Researcher: The target is a fibrinogen C-terminal domain-containing protein from the mussel Mytilus, possibly just one domain of it.

Target sequence: MPTEYRGKAYSNLPRECDDLLNSTTGVYTIYPDGLHPVQVYCIMANGEQWTVIQRRFNGYVTFDRTWDEYRKGFGSVSGEYWLGNENIHQISSSTSHKLSIYLEDFTGKFAYANYSVFDLGDQYRKYQLRIDRFTGTSGLSMYRIFLIFLTFPNSWI

Starting minibinder: MAILFIKDLDGKILDSKASMLLNKEIREYVYKLVKDNPDIELVEDNGYYISIKDDKYIYQYLFI

Here is the predicted structure of the unmutated complex.
Amino acid sequence: MPTEYRGKAYSNLPRECDDLLNSTTGVYTIYPDGLHPVQVYCIMANGEQWTVIQRRFNGYVTFDRTWDEYRKGFGSVSGEYWLGNENIHQISSSTSHKLSIYLEDFTGKFAYANYSVFDLGDQYRKYQLRIDRFTGTSGLSMYRIFLIFLTFPNSWI
Amino acid sequence: MAILFIKDLDGKILDSKASMLLNKEIREYVYKLVKDNPDIELVEDNGYYISIKDDKYIYQYLFI
Repeated sequence: MPTEYRGKAYSNLPRECDDLLNSTTGVYTIYPDGLHPVQVYCIMANGEQWTVIQRRFNGYVTFDRTWDEYRKGFGSVSGEYWLGNENIHQISSSTSHKLSIYLEDFTGKFAYANYSVFDLGDQYRKYQLRIDRFTGTSGLSMYRIFLIFLTFPNSWI
Repeated sequence: MAILFIKDLDGKILDSKASMLLNKEIREYVYKLVKDNPDIELVEDNGYYISIKDDKYIYQYLFI
């Protein structure tokens, strides 16, 4: 149930993983628009609380989806999922964010790509994805962070 | 949607760009490139990404 402090309730509700005080990786409830609960996977590492906007690791969830499915999100936060373009837009439009993409194959080979500029536009702009300032080896600090976590069968790239 | 990784032939990521097309549309575009350009070779399509190459670069479309 929401609190009776309308302003305090909105300012107290975590909008993303970085607003949580918990240091344990797992599933949490966030409020991207300040009001509606959304389940999300959070990765807590190196003093940072990453909001996972996509997880893939076993292929049980198809990502060949319609625009409306991408808008709303699909899958399960206990497995593979897409958080939803509207949720991502609400998070990325309120404060500056960066994006980290982590890729690992079953042999443990990995790669990553980092973008210090990340934004997803609103539905009237068709959730245009904006990424910039690629830093494939730089650390991730000082900004709110989204993480795409992917595992590919048999090989990487 | 996809993120395009532009890689050297050793697989090092040099640059990246975003595409807002649906995965089906990106796949159709990439296969048309391969069909229309003899210097472009399809490397792999595994459902997670599709990779093509020319004599200088690998172009990997990661579906998100």

What is the site like?

Modeller: It spans strands, loops and helices, with hydrophobic residues such as the target's W82, L129 and I131 alongside charged R56 and D64. All structures and binding outcomes here are computed, not measured.

Researcher: Binder loop residue Y48 packs on the target's R56, F152 and P153 and hydrogen-bonds to its G59 backbone; strand residue Y49 meets target F152 and I157. How does Y48->E/Y49->W compare with the starting design?

Modeller: Behind it in predicted binding, with no reliable placement. Losing the ring at 48 may matter, but the two mutations cannot be separated.

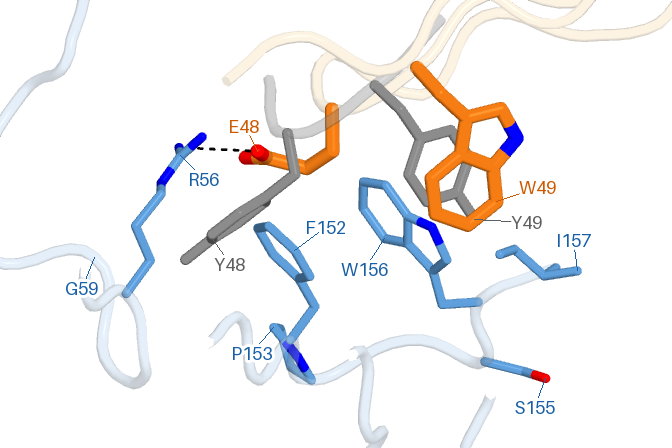
Y48->E/Y49->W near target R56, F152 and I157, with old side chains gray, new ones orange and target residues blue. Each close-up shows one of several predicted models, with close polar atoms joined by dashes; the description keeps to bonds found in a majority of the models.

Researcher: Binder strand residue F63 grazes the target's Q54 and R56. Does F63->Y make association less stable?

Modeller: No, it is predicted to be more stable, making this the current lead. Tyrosine's contacts remain light, but the binder shifts: its L22 reaches target W67, and its G47 backbone hydrogen-bonds to target R56. The benefit may be indirect.

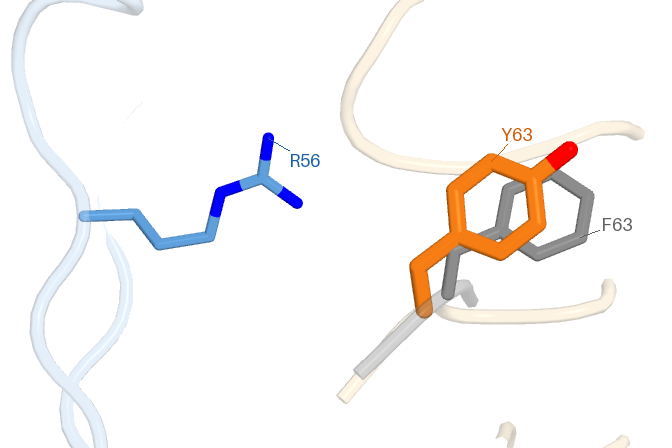
F63->Y beside target R56.

Researcher: Binder loop residue G11 brushes the target's S138 and G139. Which binds more strongly, G11->L or the current lead?

Modeller: The current lead, by a wide predicted margin. The mutant has no dependable pose; perhaps a branched hydrophobe suits this loop poorly.

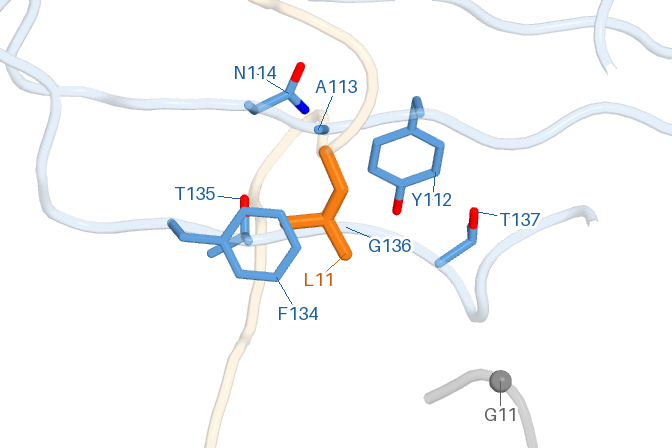
G11->L overlaid on the earlier pose, near target F134 and T135.

Researcher: Binder loop residue M20 rests on the target's Q128 and L129. Does M20->I help or hurt?

Modeller: It hurts predicted binding badly. Isoleucine keeps only Q128, and binder L22 loses target T66 and W67. Methionine's flexible reach probably fits better than a shorter, branched chain.

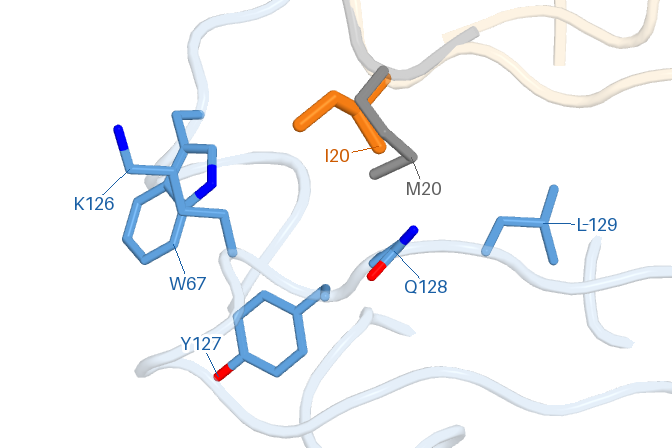
M20->I near target Q128 and L129.

Researcher: Binder I13, in a loop, touches target F134, while helical K24 skims target D64. How does I13->W/K24->E stack up?

Modeller: Behind the current lead, as modelled. Tryptophan adds contacts including target L103, A113 and W156, but glutamate puts negative charge near D64. Repulsion may outweigh the packing, though neither mutation is isolated.

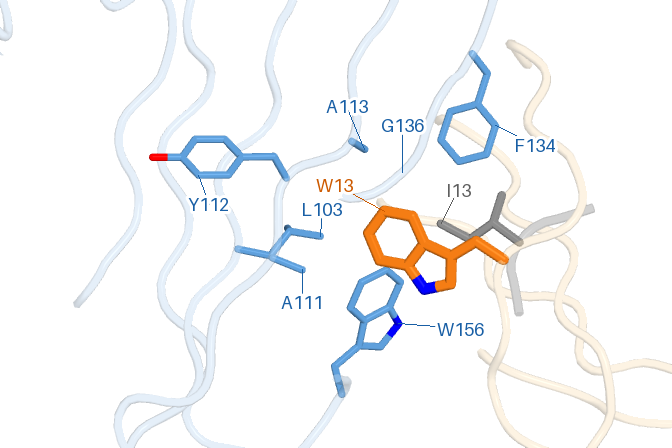
I13->W near target L103, F134 and W156.

Researcher: The binder's terminal I64 packs on target I148, and its backbone hydrogen-bonds to target Y70. Does I64->H destabilize association?

Modeller: Yes, sharply, in the prediction. Histidine hydrogen-bonds to target R56 and Y70 and packs on target F63, but the binder moves, losing packing on target Q128, L129 and I131. The polar bonds apparently cannot compensate.

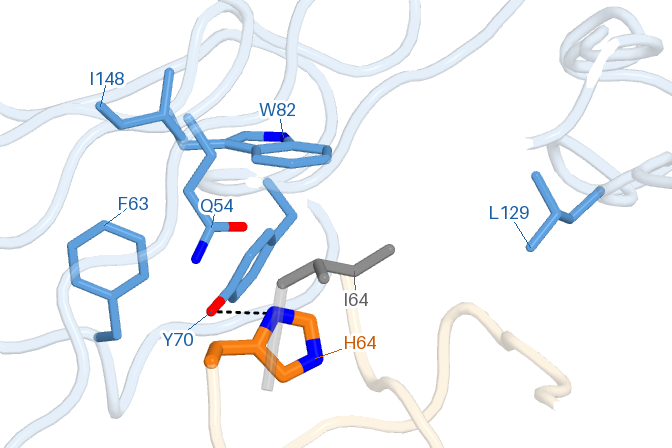
I64->H near target F63, Y70 and I148.

Researcher: Binder K24 skims target D64, while Y48 lies against target R56 and hydrogen-bonds to the G59 backbone. Where does K24->H/Y48->F rank?

Modeller: Its predicted binding is stronger, so it becomes the current lead. Histidine still hardly meets D64; phenylalanine loses the hydrogen bond but packs on target R56 and F152. That packing plausibly helps, though either mutation could be responsible.

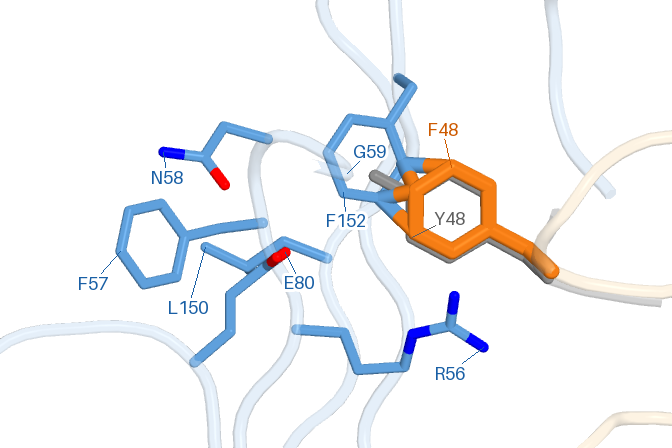
Y48->F near target R56, G59 and F152.

Researcher: Binder M1 sits on target W82, and F48 on target R56 and F152. How do you rate M1->Y/F48->K?

Modeller: Very harmful to predicted binding. Tyrosine gains contacts including target W67, Y70 and N85, but lysine finds no lasting partner. The pose moves, and binder M20 loses target W67 and L129. A positive charge may be unwelcome near R56, although tyrosine could also contribute.

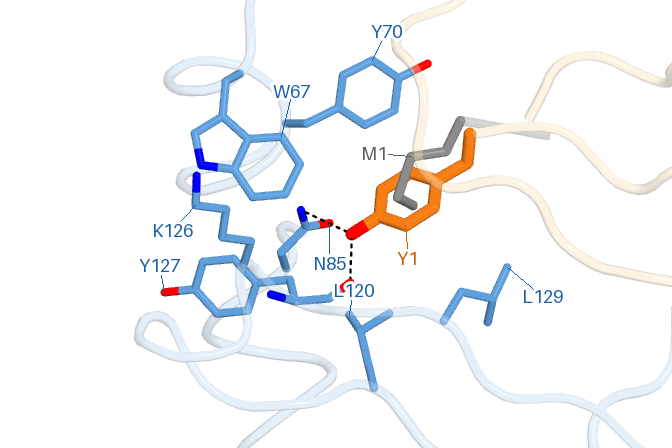
M1->Y near target W67, Y70 and N85.

Researcher: Binder G11 now has no consistent contact. How does G11->L compare on this background?

Modeller: Far behind in predicted binding, again without a trustworthy pose. The contacts offer no explanation.

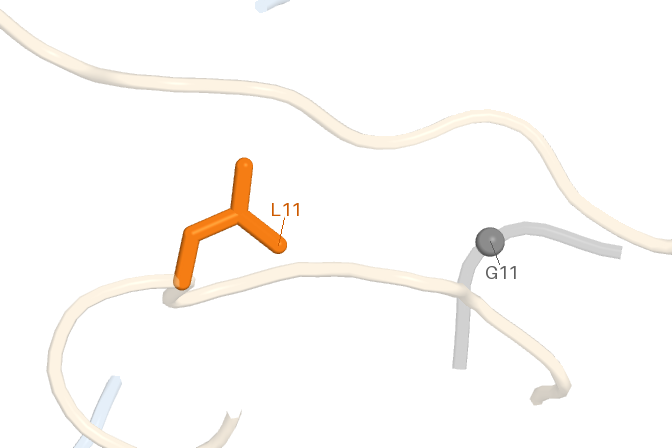
G11->L overlaid on the earlier pose, with no target residue close enough to draw.

Researcher: Does F48->I, replacing the binder ring against target R56 and F152, make association less stable?

Modeller: Yes, much less stable in the model. Isoleucine retains R56 but loses F152. This single mutation suggests that a flat ring, able to lie against arginine and another ring, matters more than hydrophobicity alone.

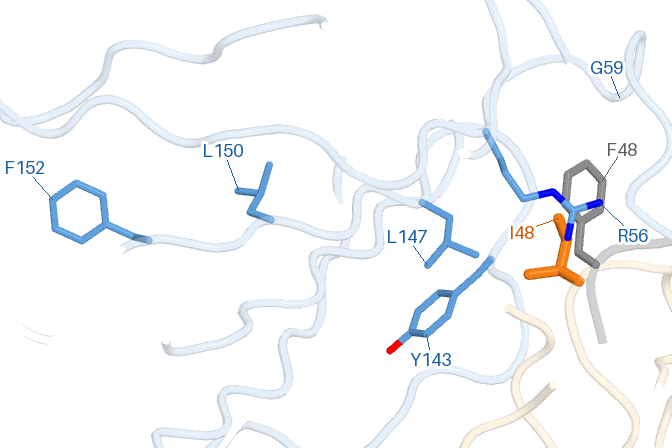
F48->I near target R56 and F152.

Researcher: Binder strand residue A18 touches target L129, and F48 has those same partners. Which is stronger, A18->V/F48->L or the current lead?

Modeller: The current lead is predicted to bind far more strongly. Valine adds target I131 and leucine keeps both partners, yet binder M20 loses target W67. Extra bulk at 18 or the missing ring could be responsible.

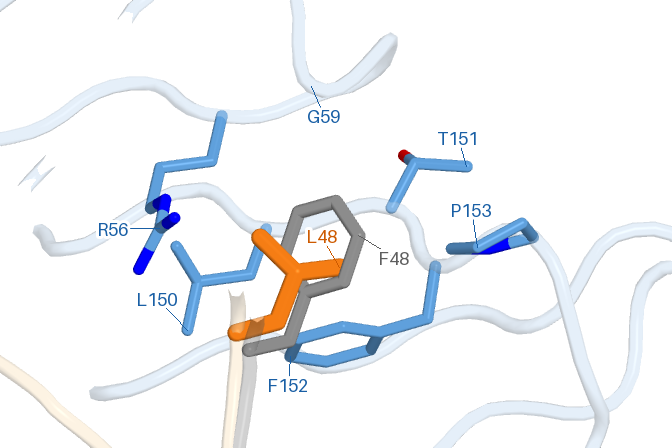
F48->L near target R56 and F152.

Researcher: Binder strand residue K17 only grazes target I131. What is your rating for K17->P?

Modeller: It greatly hurts computed binding. The light contact persists, but binder M20 loses target W67. Proline lacks a backbone NH and probably distorts the strand leading to M20.

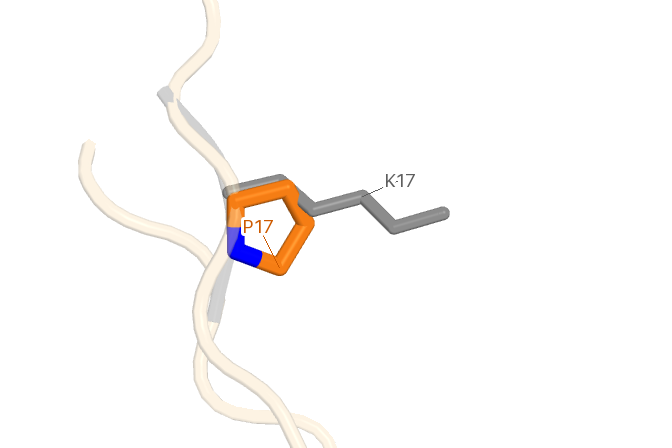
K17->P, with no target residue close enough to draw.

Researcher: Binder Y63 lightly touches the target's Q54, R56 and F149. How does Y63->Q measure up?

Modeller: Its predicted binding trails the current lead. Glutamine still brushes Q54 and R56, but not F149. Polarity alone seems insufficient; tyrosine's ring and hydroxyl together may help position the binder.

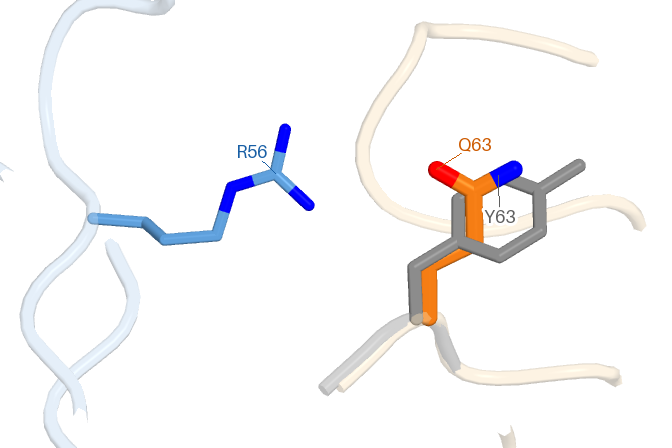
Y63->Q beside target R56.

Researcher: Binder M20 now spans the target's W67, Q128 and L129. Does M20->E destabilize the complex?

Modeller: Yes, association is predicted to be less stable. Glutamate keeps Q128 and hydrogen-bonds to the L129 backbone, but no longer packs on W67 or L129. This spot seems to prefer a long nonpolar chain.

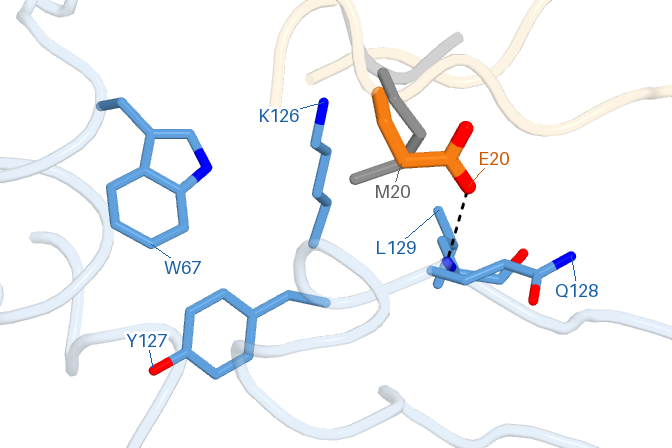
M20->E near target W67, Q128 and L129.

Researcher: Binder A18 lies against target L129. Rank A18->N against the current lead.

Modeller: The current lead is far stronger in the prediction. Asparagine still touches L129, so the contacts explain little. A larger, polar group may be costly against that hydrophobic surface.

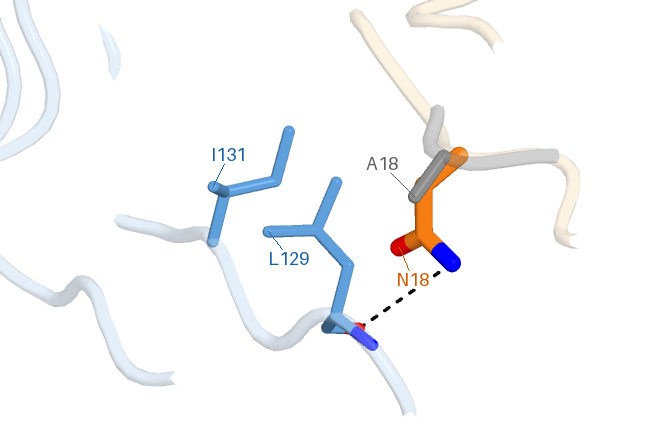
A18->N near target L129 and I131.

Researcher: Binder helix residue N23 hydrogen-bonds to the backbone of target F63. Is N23->Q helpful, harmful or neutral?

Modeller: It helps predicted binding and becomes the current lead. Glutamine trades that bond for packing on target D64. Binder L22 gains target T66 and Y70, and F48 gains target G59, so the longer chain may let its surroundings settle better.

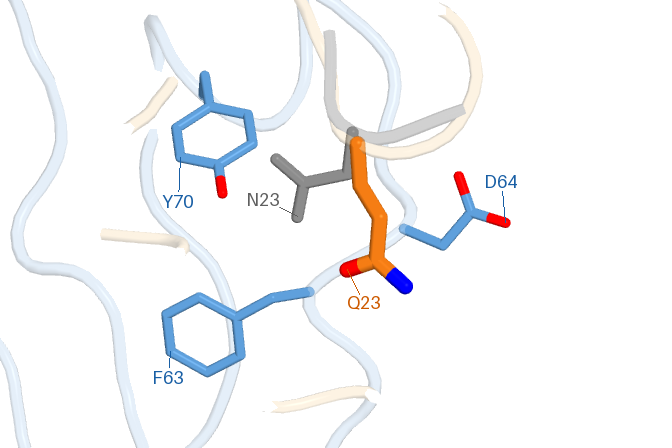
N23->Q near target F63, D64 and Y70.

Researcher: Binder I64 still packs on target I148, with its backbone bonded to target Y70. How does I64->L stack up?

Modeller: Roughly level in predicted binding, so isoleucine stays. Leucine preserves the backbone bond and swaps I148 for target W82, apparently an even hydrophobic exchange.

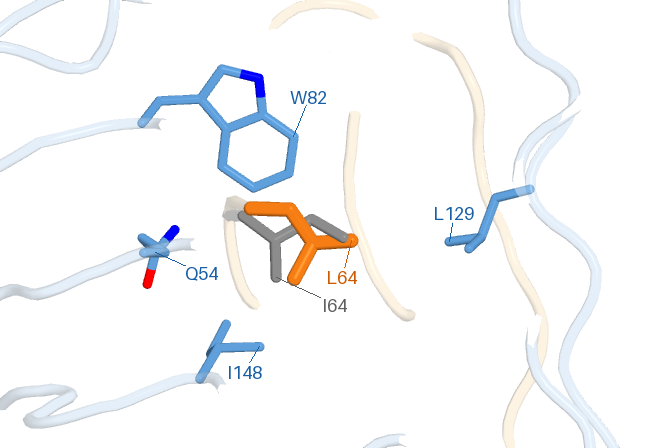
I64->L near target W82 and I148.

Researcher: Binder G11 again brushes the target's S138 and G139. Does G11->R make association less stable?

Modeller: No, predicted stability is about the same, and glycine stays. Arginine packs on target G139 and S141 and forms a backbone-to-backbone hydrogen bond with G139. A large side chain can evidently fit, so size alone is unlikely to explain leucine's result.

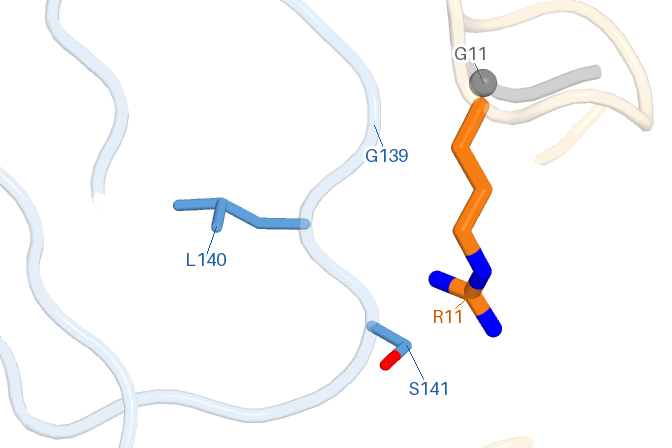
G11->R near target G139 and S141.

Researcher: Which design is best overall?

Modeller: The one carrying N23->Q/K24->H/Y48->F/F63->Y. It has a confidently modelled interface and far better predicted binding than the start.

Final sequence: MAILFIKDLDGKILDSKASMLLQHEIREYVYKLVKDNPDIELVEDNGFYISIKDDKYIYQYLYI

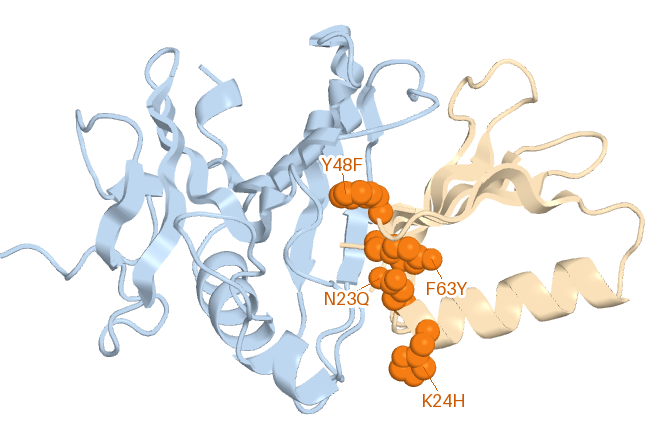
The final complex, with the target pale blue, the binder pale orange and side chains differing from the start as orange spheres.

Researcher: What does this target want from a binder?

Modeller: The predictions favor phenylalanine at binder position 48, finally against target R56, G59 and F146; flexible methionine at 20 across target W67, Q128 and L129; and small alanine at 18. They also favor glutamine at 23 beside target D64, tyrosine at 63, and isoleucine or leucine at 64.

In the final model, binder L22 covers target T66, W67 and Y70, while Y49, Q60 and L62 gather around target Y143. Binder M1, I3, F5, I13 and S16 add further contacts, though none is tested alone.

The predictions argue against losing the ring at 48, leucine at 11, proline at 17, asparagine at 18, isoleucine or glutamate at 20, histidine at 64 and, less certainly, negative charge near target D64. They favor preserving the existing packing over simply adding contacts.